Biochemist: What are we starting from?

The target is the ubiquitin-like modifier HUB1: MIEVIVNDRLGKKLRVKCLSTDSVGDLKKVLAVQLGTAHGKVALHKGGVNLKDHISLDDYEVHDGTYLELYYL

The binder is a nanobody, numbered sequentially along its chain: QVQLQESGGGLVAAGGSLRLSCAASGNIFNILEMGWYRQAPGKERELVASITVGGSTDYADSVKGRFTISRDNAKNTVYLAMASLKPEDTAVYYCAARLFKRENGVIILPRGSYYWGQGTQVTVSS

The two are predicted to dock like this:
Amino acid sequence: MIEVIVNDRLGKKLRVKCLSTDSVGDLKKVLAVQLGTAHGKVALHKGGVNLKDHISLDDYEVHDGTYLELYYL
Amino acid sequence: QVQLQESGGGLVAAGGSLRLSCAASGNIFNILEMGWYRQAPGKERELVASITVGGSTDYADSVKGRFTISRDNAKNTVYLAMASLKPEDTAVYYCAARLFKRENGVIILPRGSYYWGQGTQVTVSS
């Protein structure tokens, strides 16, 4: 398992433990539940790059301790 | 622990309709999404339709426009309305629920986070 740190626009950090083989969409689904929104209404960025839902976290080189930015759409 | 109880399967003529139900009980507060998967003989289990707790849906291309997934939050039940059924839809249909955990303020999406029902047979005759 890896731990991913997700920063929202409000300075809040959400910490999620998941598999590196999980998709970006899988991560968005759990984040959306915590934020009280739909997973299609958030975007995740790594280093300014928008992450596509069907691609695995490890394909984007998301590793243990990686920071991602969350944007509300 | 989540228990899933499926109902509504059976034999139906091609062009017909069925409605599957799946009631969730137990630790329902950590459900991320529920859905239906199907497995035909000699084939791998495939997603048919899913719905998140927030109401977002996803469908396999082969069932778009014919199947509708819906959720009754008060009953913790999901439904699959199947219309215009084809012999190719014949399979065992499994209800599935995906859960998360929280430990020490950390959200955990564990390996094998899916819980499965026992399956219900749908047979579409030509």

Structural biologist: Every structure, and every gain, loss or lack of change, is calculated rather than measured. The binder's CDR3 runs alongside a target strand, with Ile107 and Leu109 hydrogen-bonding backbone to backbone in the stretch from Arg15 to Lys17. Binder Leu32 and Phe100 cover Val30 and Val33 on the neighbouring helix, while binder Glu33 and Arg98 form salt bridges with Lys29 and Asp26, respectively.

Biochemist: What does L109S in CDR3 do?

Structural biologist: It is predicted to be very damaging. Leucine rests against target Asp26 while its backbone bonds to Lys17; with serine, no reliable pose emerges. The larger side chain may hold that backbone in place.

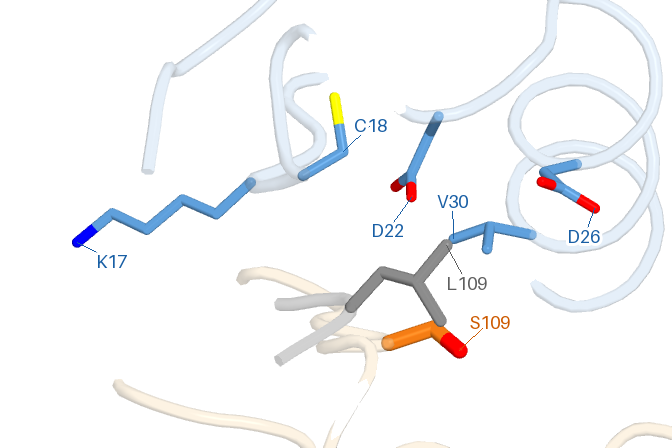
L109S, with the old side chain gray, the new one orange, and target residues including Lys17 and Asp26 blue. Here and below, any dashes link polar atoms that lie close in one sampled model; a bond that most other predictions lack is treated as absent in the text.

Biochemist: And S113N, further along that loop?

Structural biologist: The swap is predicted to be neutral. Neither polar residue makes lasting contact with the target, although binder Leu32 loses its contact with target Val33. The baseline, our best design so far, stays.

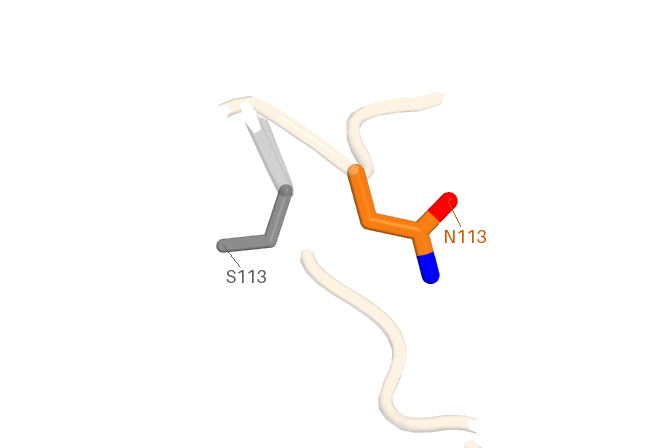
S113N, with no target residue close enough to draw.

Biochemist: What about S56A in CDR2?

Structural biologist: That is predicted to be tolerated, leaving the baseline unchanged. Serine grazes target Ala38 and His39, and alanine still grazes His39, so the hydroxyl seems to add little.

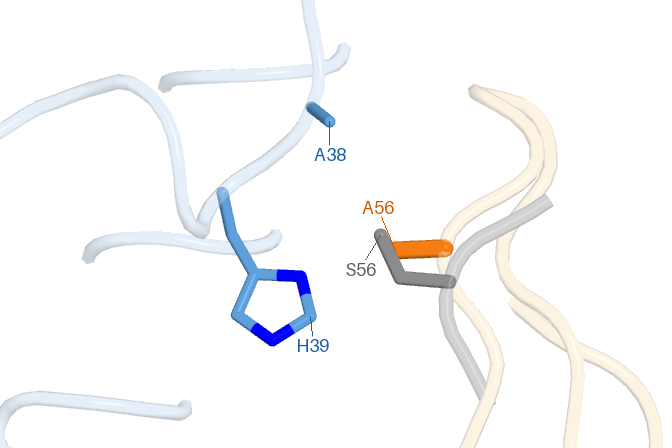
S56A beside target Ala38 and His39.

Biochemist: Suppose R98Y and I108R go in together?

Structural biologist: A large predicted loss follows, with no dependable pose. Tyrosine cannot keep the salt bridge to target Asp26, and arginine puts positive charge where isoleucine meets target Met1 and Lys17. Either could be responsible.

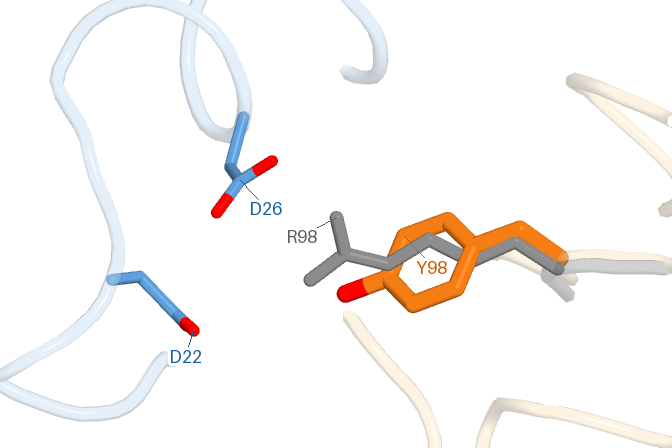
R98Y laid onto the earlier pose, near target Asp22 and Asp26.

Biochemist: How does I108Q fare?

Structural biologist: This variant is expected to be a weaker binder. Glutamine still lies against target Met1 and Lys17, but binder Arg102 loses its hydrogen bond to Gln34, and Ile107 its backbone bond to Arg15. Isoleucine may help shape the loop.

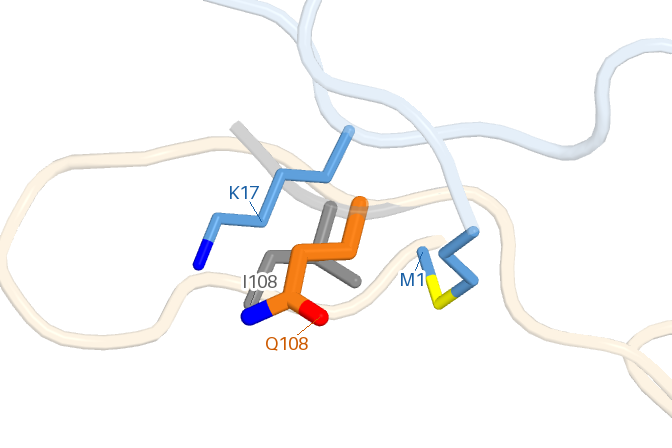
I108Q beside target Met1 and Lys17.

Biochemist: And V106G?

Structural biologist: It is predicted to be deleterious, and the pose becomes uncertain. Valine sits against target Arg15 and Lys17, whose long stems offer nonpolar surface. Glycine has no side chain to cover them and probably loosens the loop.

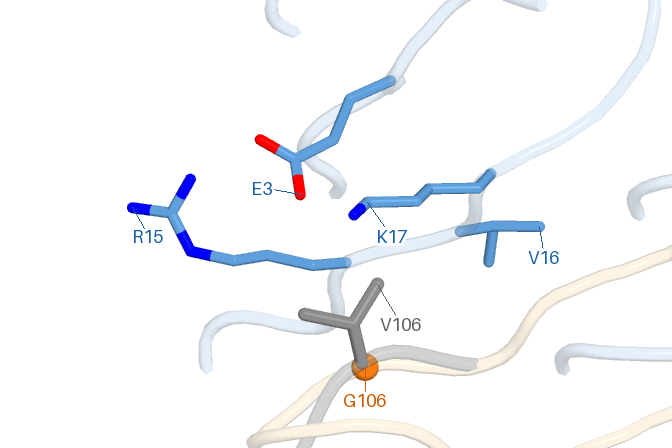
V106G near target Arg15, Val16 and Lys17.

Biochemist: What happens with L32E in CDR1 plus F100M in CDR3?

Structural biologist: The pair is predicted to be severely damaging, and no convincing pose remains. Both original residues cover target Val30 and Val33. A charge suits that greasy patch poorly, and methionine lacks the broad ring, but their effects cannot be separated.

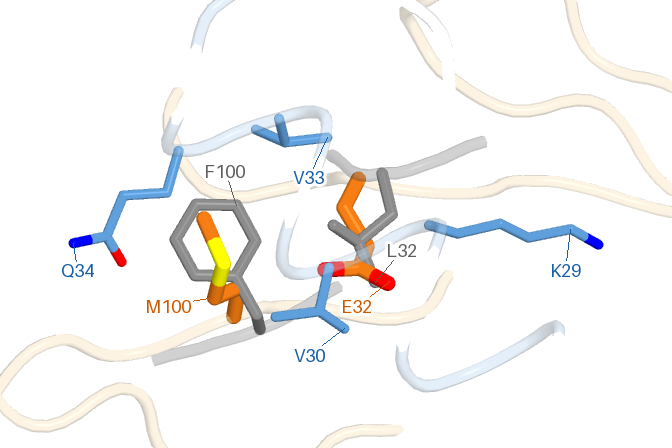
L32E and F100M by target Lys29, Val30, Val33 and Gln34.

Biochemist: What about L109I?

Structural biologist: It is expected to be a much weaker binder. Leucine's contacts with target Lys17 and Asp26 give way to an unresolved pose. Isoleucine is similarly greasy but branches nearer the backbone, so, taken with serine, it suggests leucine's particular shape matters.

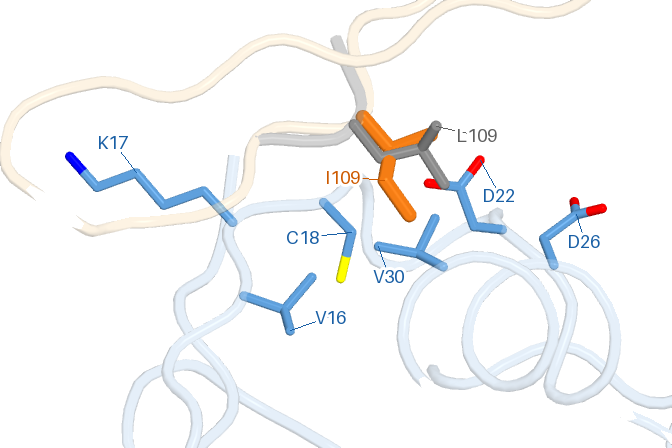
L109I among target residues including Val16, Lys17, Asp26 and Val30.

Biochemist: And T52D with V53I, in CDR2?

Structural biologist: Together they give a predicted loss, without a trustworthy pose. Threonine only brushes target His39, and valine only brushes Val33. Such light contacts do not reveal whether the new charge or the added bulk is responsible.

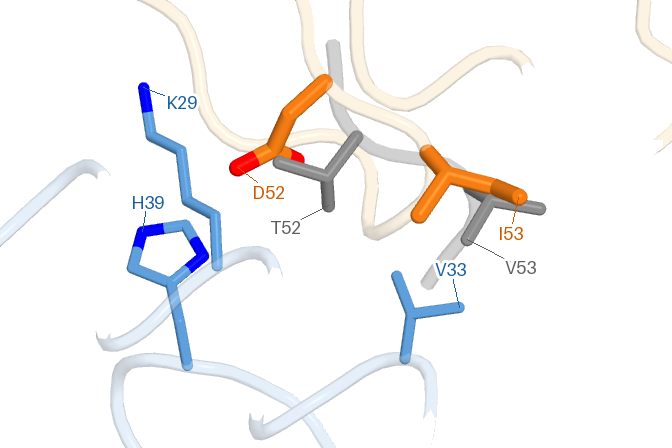
T52D and V53I near target Lys29, Val33 and His39.

Biochemist: How does I108M compare with the baseline?

Structural biologist: It is predicted to be deleterious. Methionine keeps the contacts with target Met1 and Lys17, yet binder Arg102 again loses its bond to Gln34. Being nonpolar is apparently not enough here.

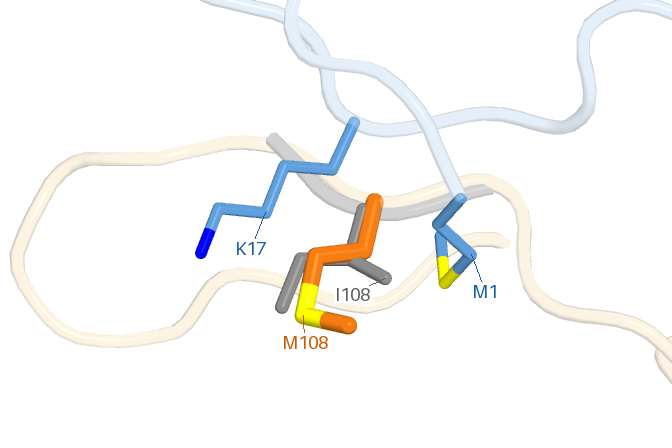
I108M beside target Met1 and Lys17.

Biochemist: What of L32W combined with I108D?

Structural biologist: That brings a steep predicted loss and no credible pose. Tryptophan might crowd target Val30 and Val33, where leucine fits, while aspartate replaces the nonpolar contact with Met1 and Lys17. Neither is tested alone.

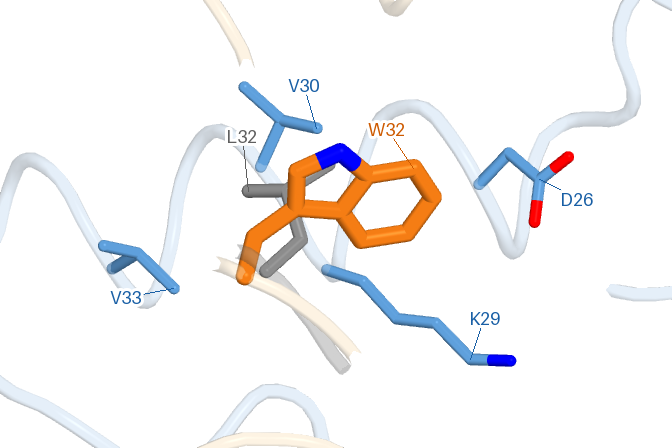
L32W near target Asp26, Lys29, Val30 and Val33.

Biochemist: And Y114R, near the end of CDR3?

Structural biologist: This is predicted to be beneficial and becomes the baseline. Tyrosine has no persistent target contact, whereas arginine just reaches Asp26, plausibly drawn by its negative charge. Binder Asp58 also gains a salt bridge to Lys29, and binder Leu109 adds packing on Cys18 and Val30.

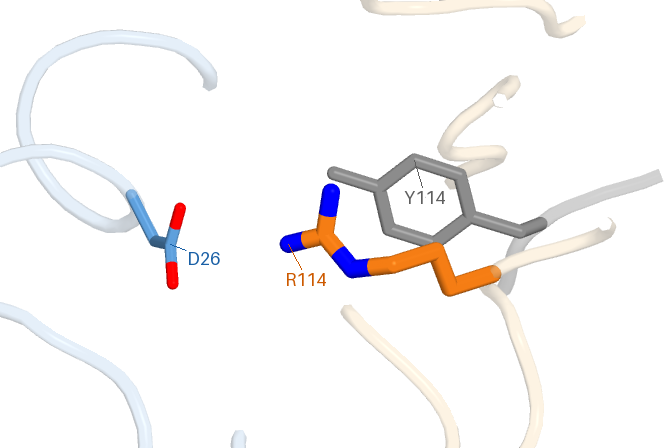
Y114R near target Asp26.

Biochemist: On that baseline, what do R102L and R111L do?

Structural biologist: The variant is expected to be a weaker binder. Leucine at 102 cannot keep arginine's hydrogen bond to target Gln34, while leucine at 111 still contacts Leu19. Binder Asp58 also loses its bridge to Lys29. The missing polar contacts may matter, but neither swap is isolated.

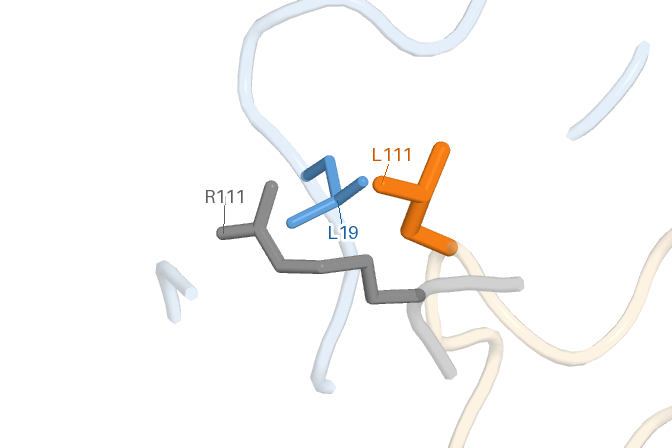
R111L beside target Leu19.

Biochemist: What about G54L in CDR2?

Structural biologist: It yields a predicted gain and is carried forward with Y114R. Glycine makes no stable contact, but leucine settles onto target Val33 and Gly36. Binder Val53 now packs on Val33 too, although Phe100 loses that contact. Covering more nonpolar surface at the helix end likely helps.

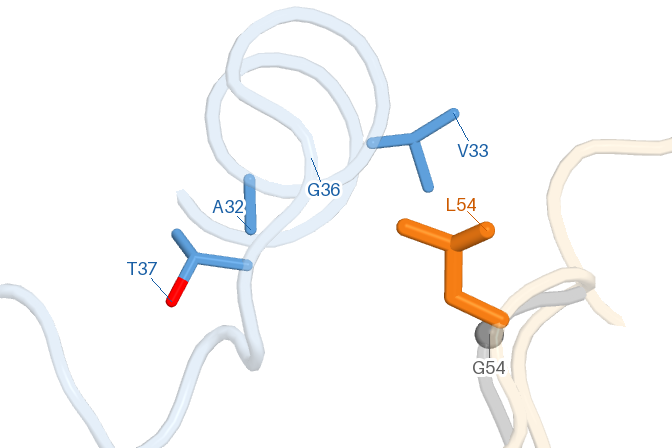
G54L by target Ala32, Val33, Gly36 and Thr37.

Biochemist: And the charge reversal E33K in CDR1?

Structural biologist: It is predicted to be strongly deleterious. Glutamate pairs with target Lys29 while lying near the like-charged Asp26. Lysine does the opposite, bridging to Asp26 and confronting Lys29. Complementing Lys29 seems more valuable, perhaps because binder Arg98 already pairs with Asp26.

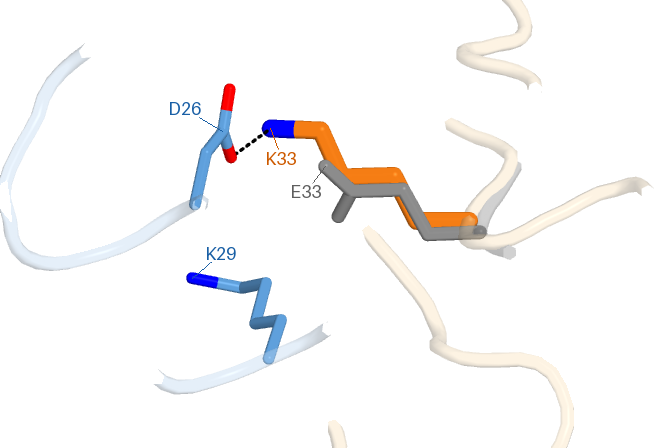
E33K near target Asp26 and Lys29.

Biochemist: How do R98S and I108T fare together?

Structural biologist: They are predicted to be highly damaging. In this baseline, Arg98 bridges to target Asp22 and Asp26, and serine engages neither. Threonine touches target Met1 as well as isoleucine's partner, Lys17. Binder Asp58 also loses its polar contacts with Lys29 and His39.

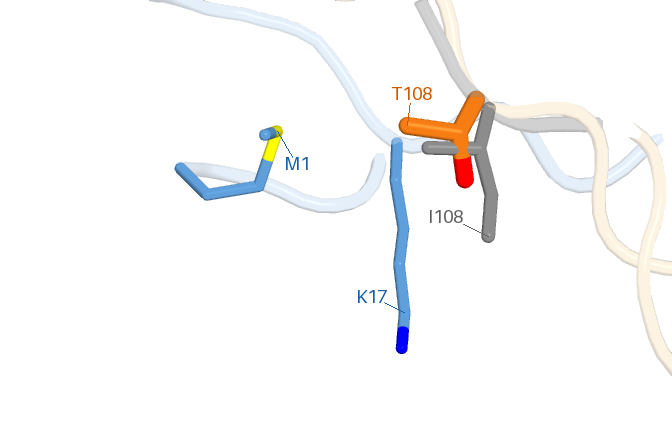
I108T, from the paired variant, beside target Met1 and Lys17.

Biochemist: And I108T alone?

Structural biologist: That too is a large predicted loss, so the previous result cannot be pinned on R98S. Threonine contacts target Met1 and Lys17, but binder Phe100 leaves Val30, and the bonds from Arg102 to Gln34 and Ile107 to Arg15 disappear. As with glutamine and methionine, the disruption shows elsewhere, suggesting isoleucine supports the loop.

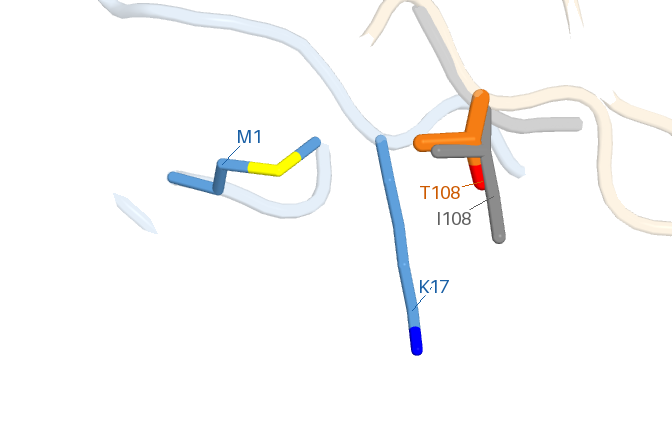
I108T alone, beside target Met1 and Lys17.

Biochemist: What about F100W with V106I?

Structural biologist: The pair is predicted to be advantageous, and both join the baseline. Phenylalanine here contacts only target Val30, while tryptophan spans Val30 and Val33. Isoleucine keeps valine's contacts with Arg15 and Lys17, although binder Ile108 no longer packs on Lys17. Fuller nonpolar coverage may explain the result, but neither swap can take sole credit.

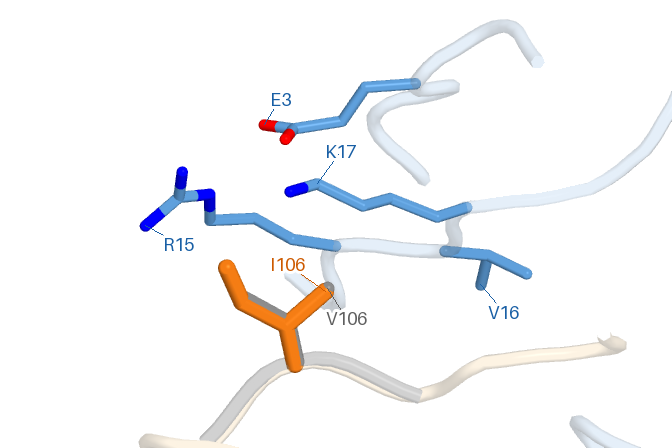
V106I near target Glu3, Arg15, Val16 and Lys17.

Biochemist: And S113P?

Structural biologist: It is expected to be a far weaker binder. Neither serine nor proline steadily touches the target, but contacts shift elsewhere, with binder Val53 leaving Val33 and Asp58 losing its bond to His39. Since asparagine is tolerated, proline's constrained backbone may be the problem.

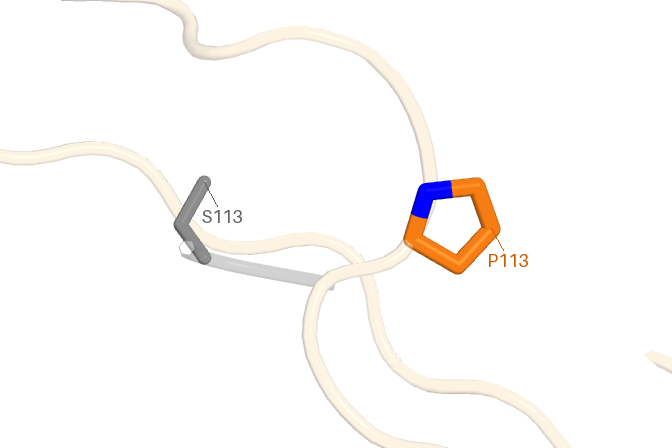
S113P, with the old binder laid onto the new pose and no target residue close enough to draw.

Biochemist: Which design comes out best overall?

Structural biologist: The one with G54L, F100W, V106I and Y114R. It is expected to be a much stronger binder than the start, and its modelled interface is confident.

Its sequence is: QVQLQESGGGLVAAGGSLRLSCAASGNIFNILEMGWYRQAPGKERELVASITVLGSTDYADSVKGRFTISRDNAKNTVYLAMASLKPEDTAVYYCAARLWKRENGIIILPRGSRYWGQGTQVTVSS

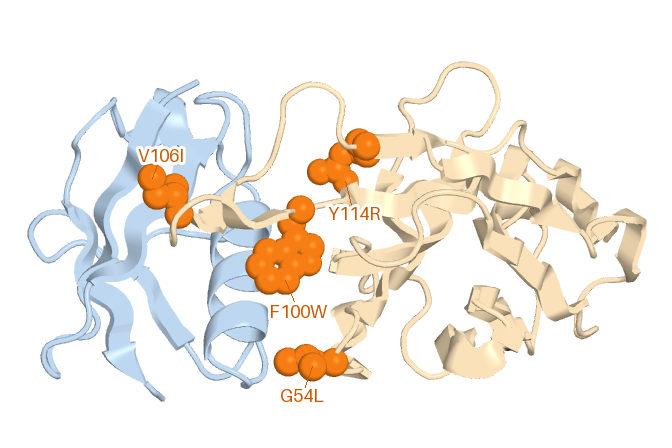
The final complex, with the target pale blue, the binder pale orange and the changed side chains as orange spheres.

Biochemist: So what does this target want from a binder?

Structural biologist: The predictions favor a CDR3 whose backbone pairs with the target strand at Arg15 and Lys17 through binder Ile107 and Leu109. Around that, they favor a branched nonpolar residue at 106, leucine specifically at 109, and isoleucine at 108, even though it ends without a steady contact of its own. The target's Val30 and Val33 patch suits nonpolar cover from binder Leu32, Val53, Leu54 and Trp100.

Around that patch, the favored design matches charges: binder Glu33 and Asp58 face target Lys29, Arg98 bridges to Asp22 and Asp26, and Arg114 now bridges to Asp26. Binder Arg102 adds a hydrogen bond to target Gln34. The predictions argue against lysine at 33, glycine at 106, proline at 113, and even conservative-looking swaps at 108 and 109.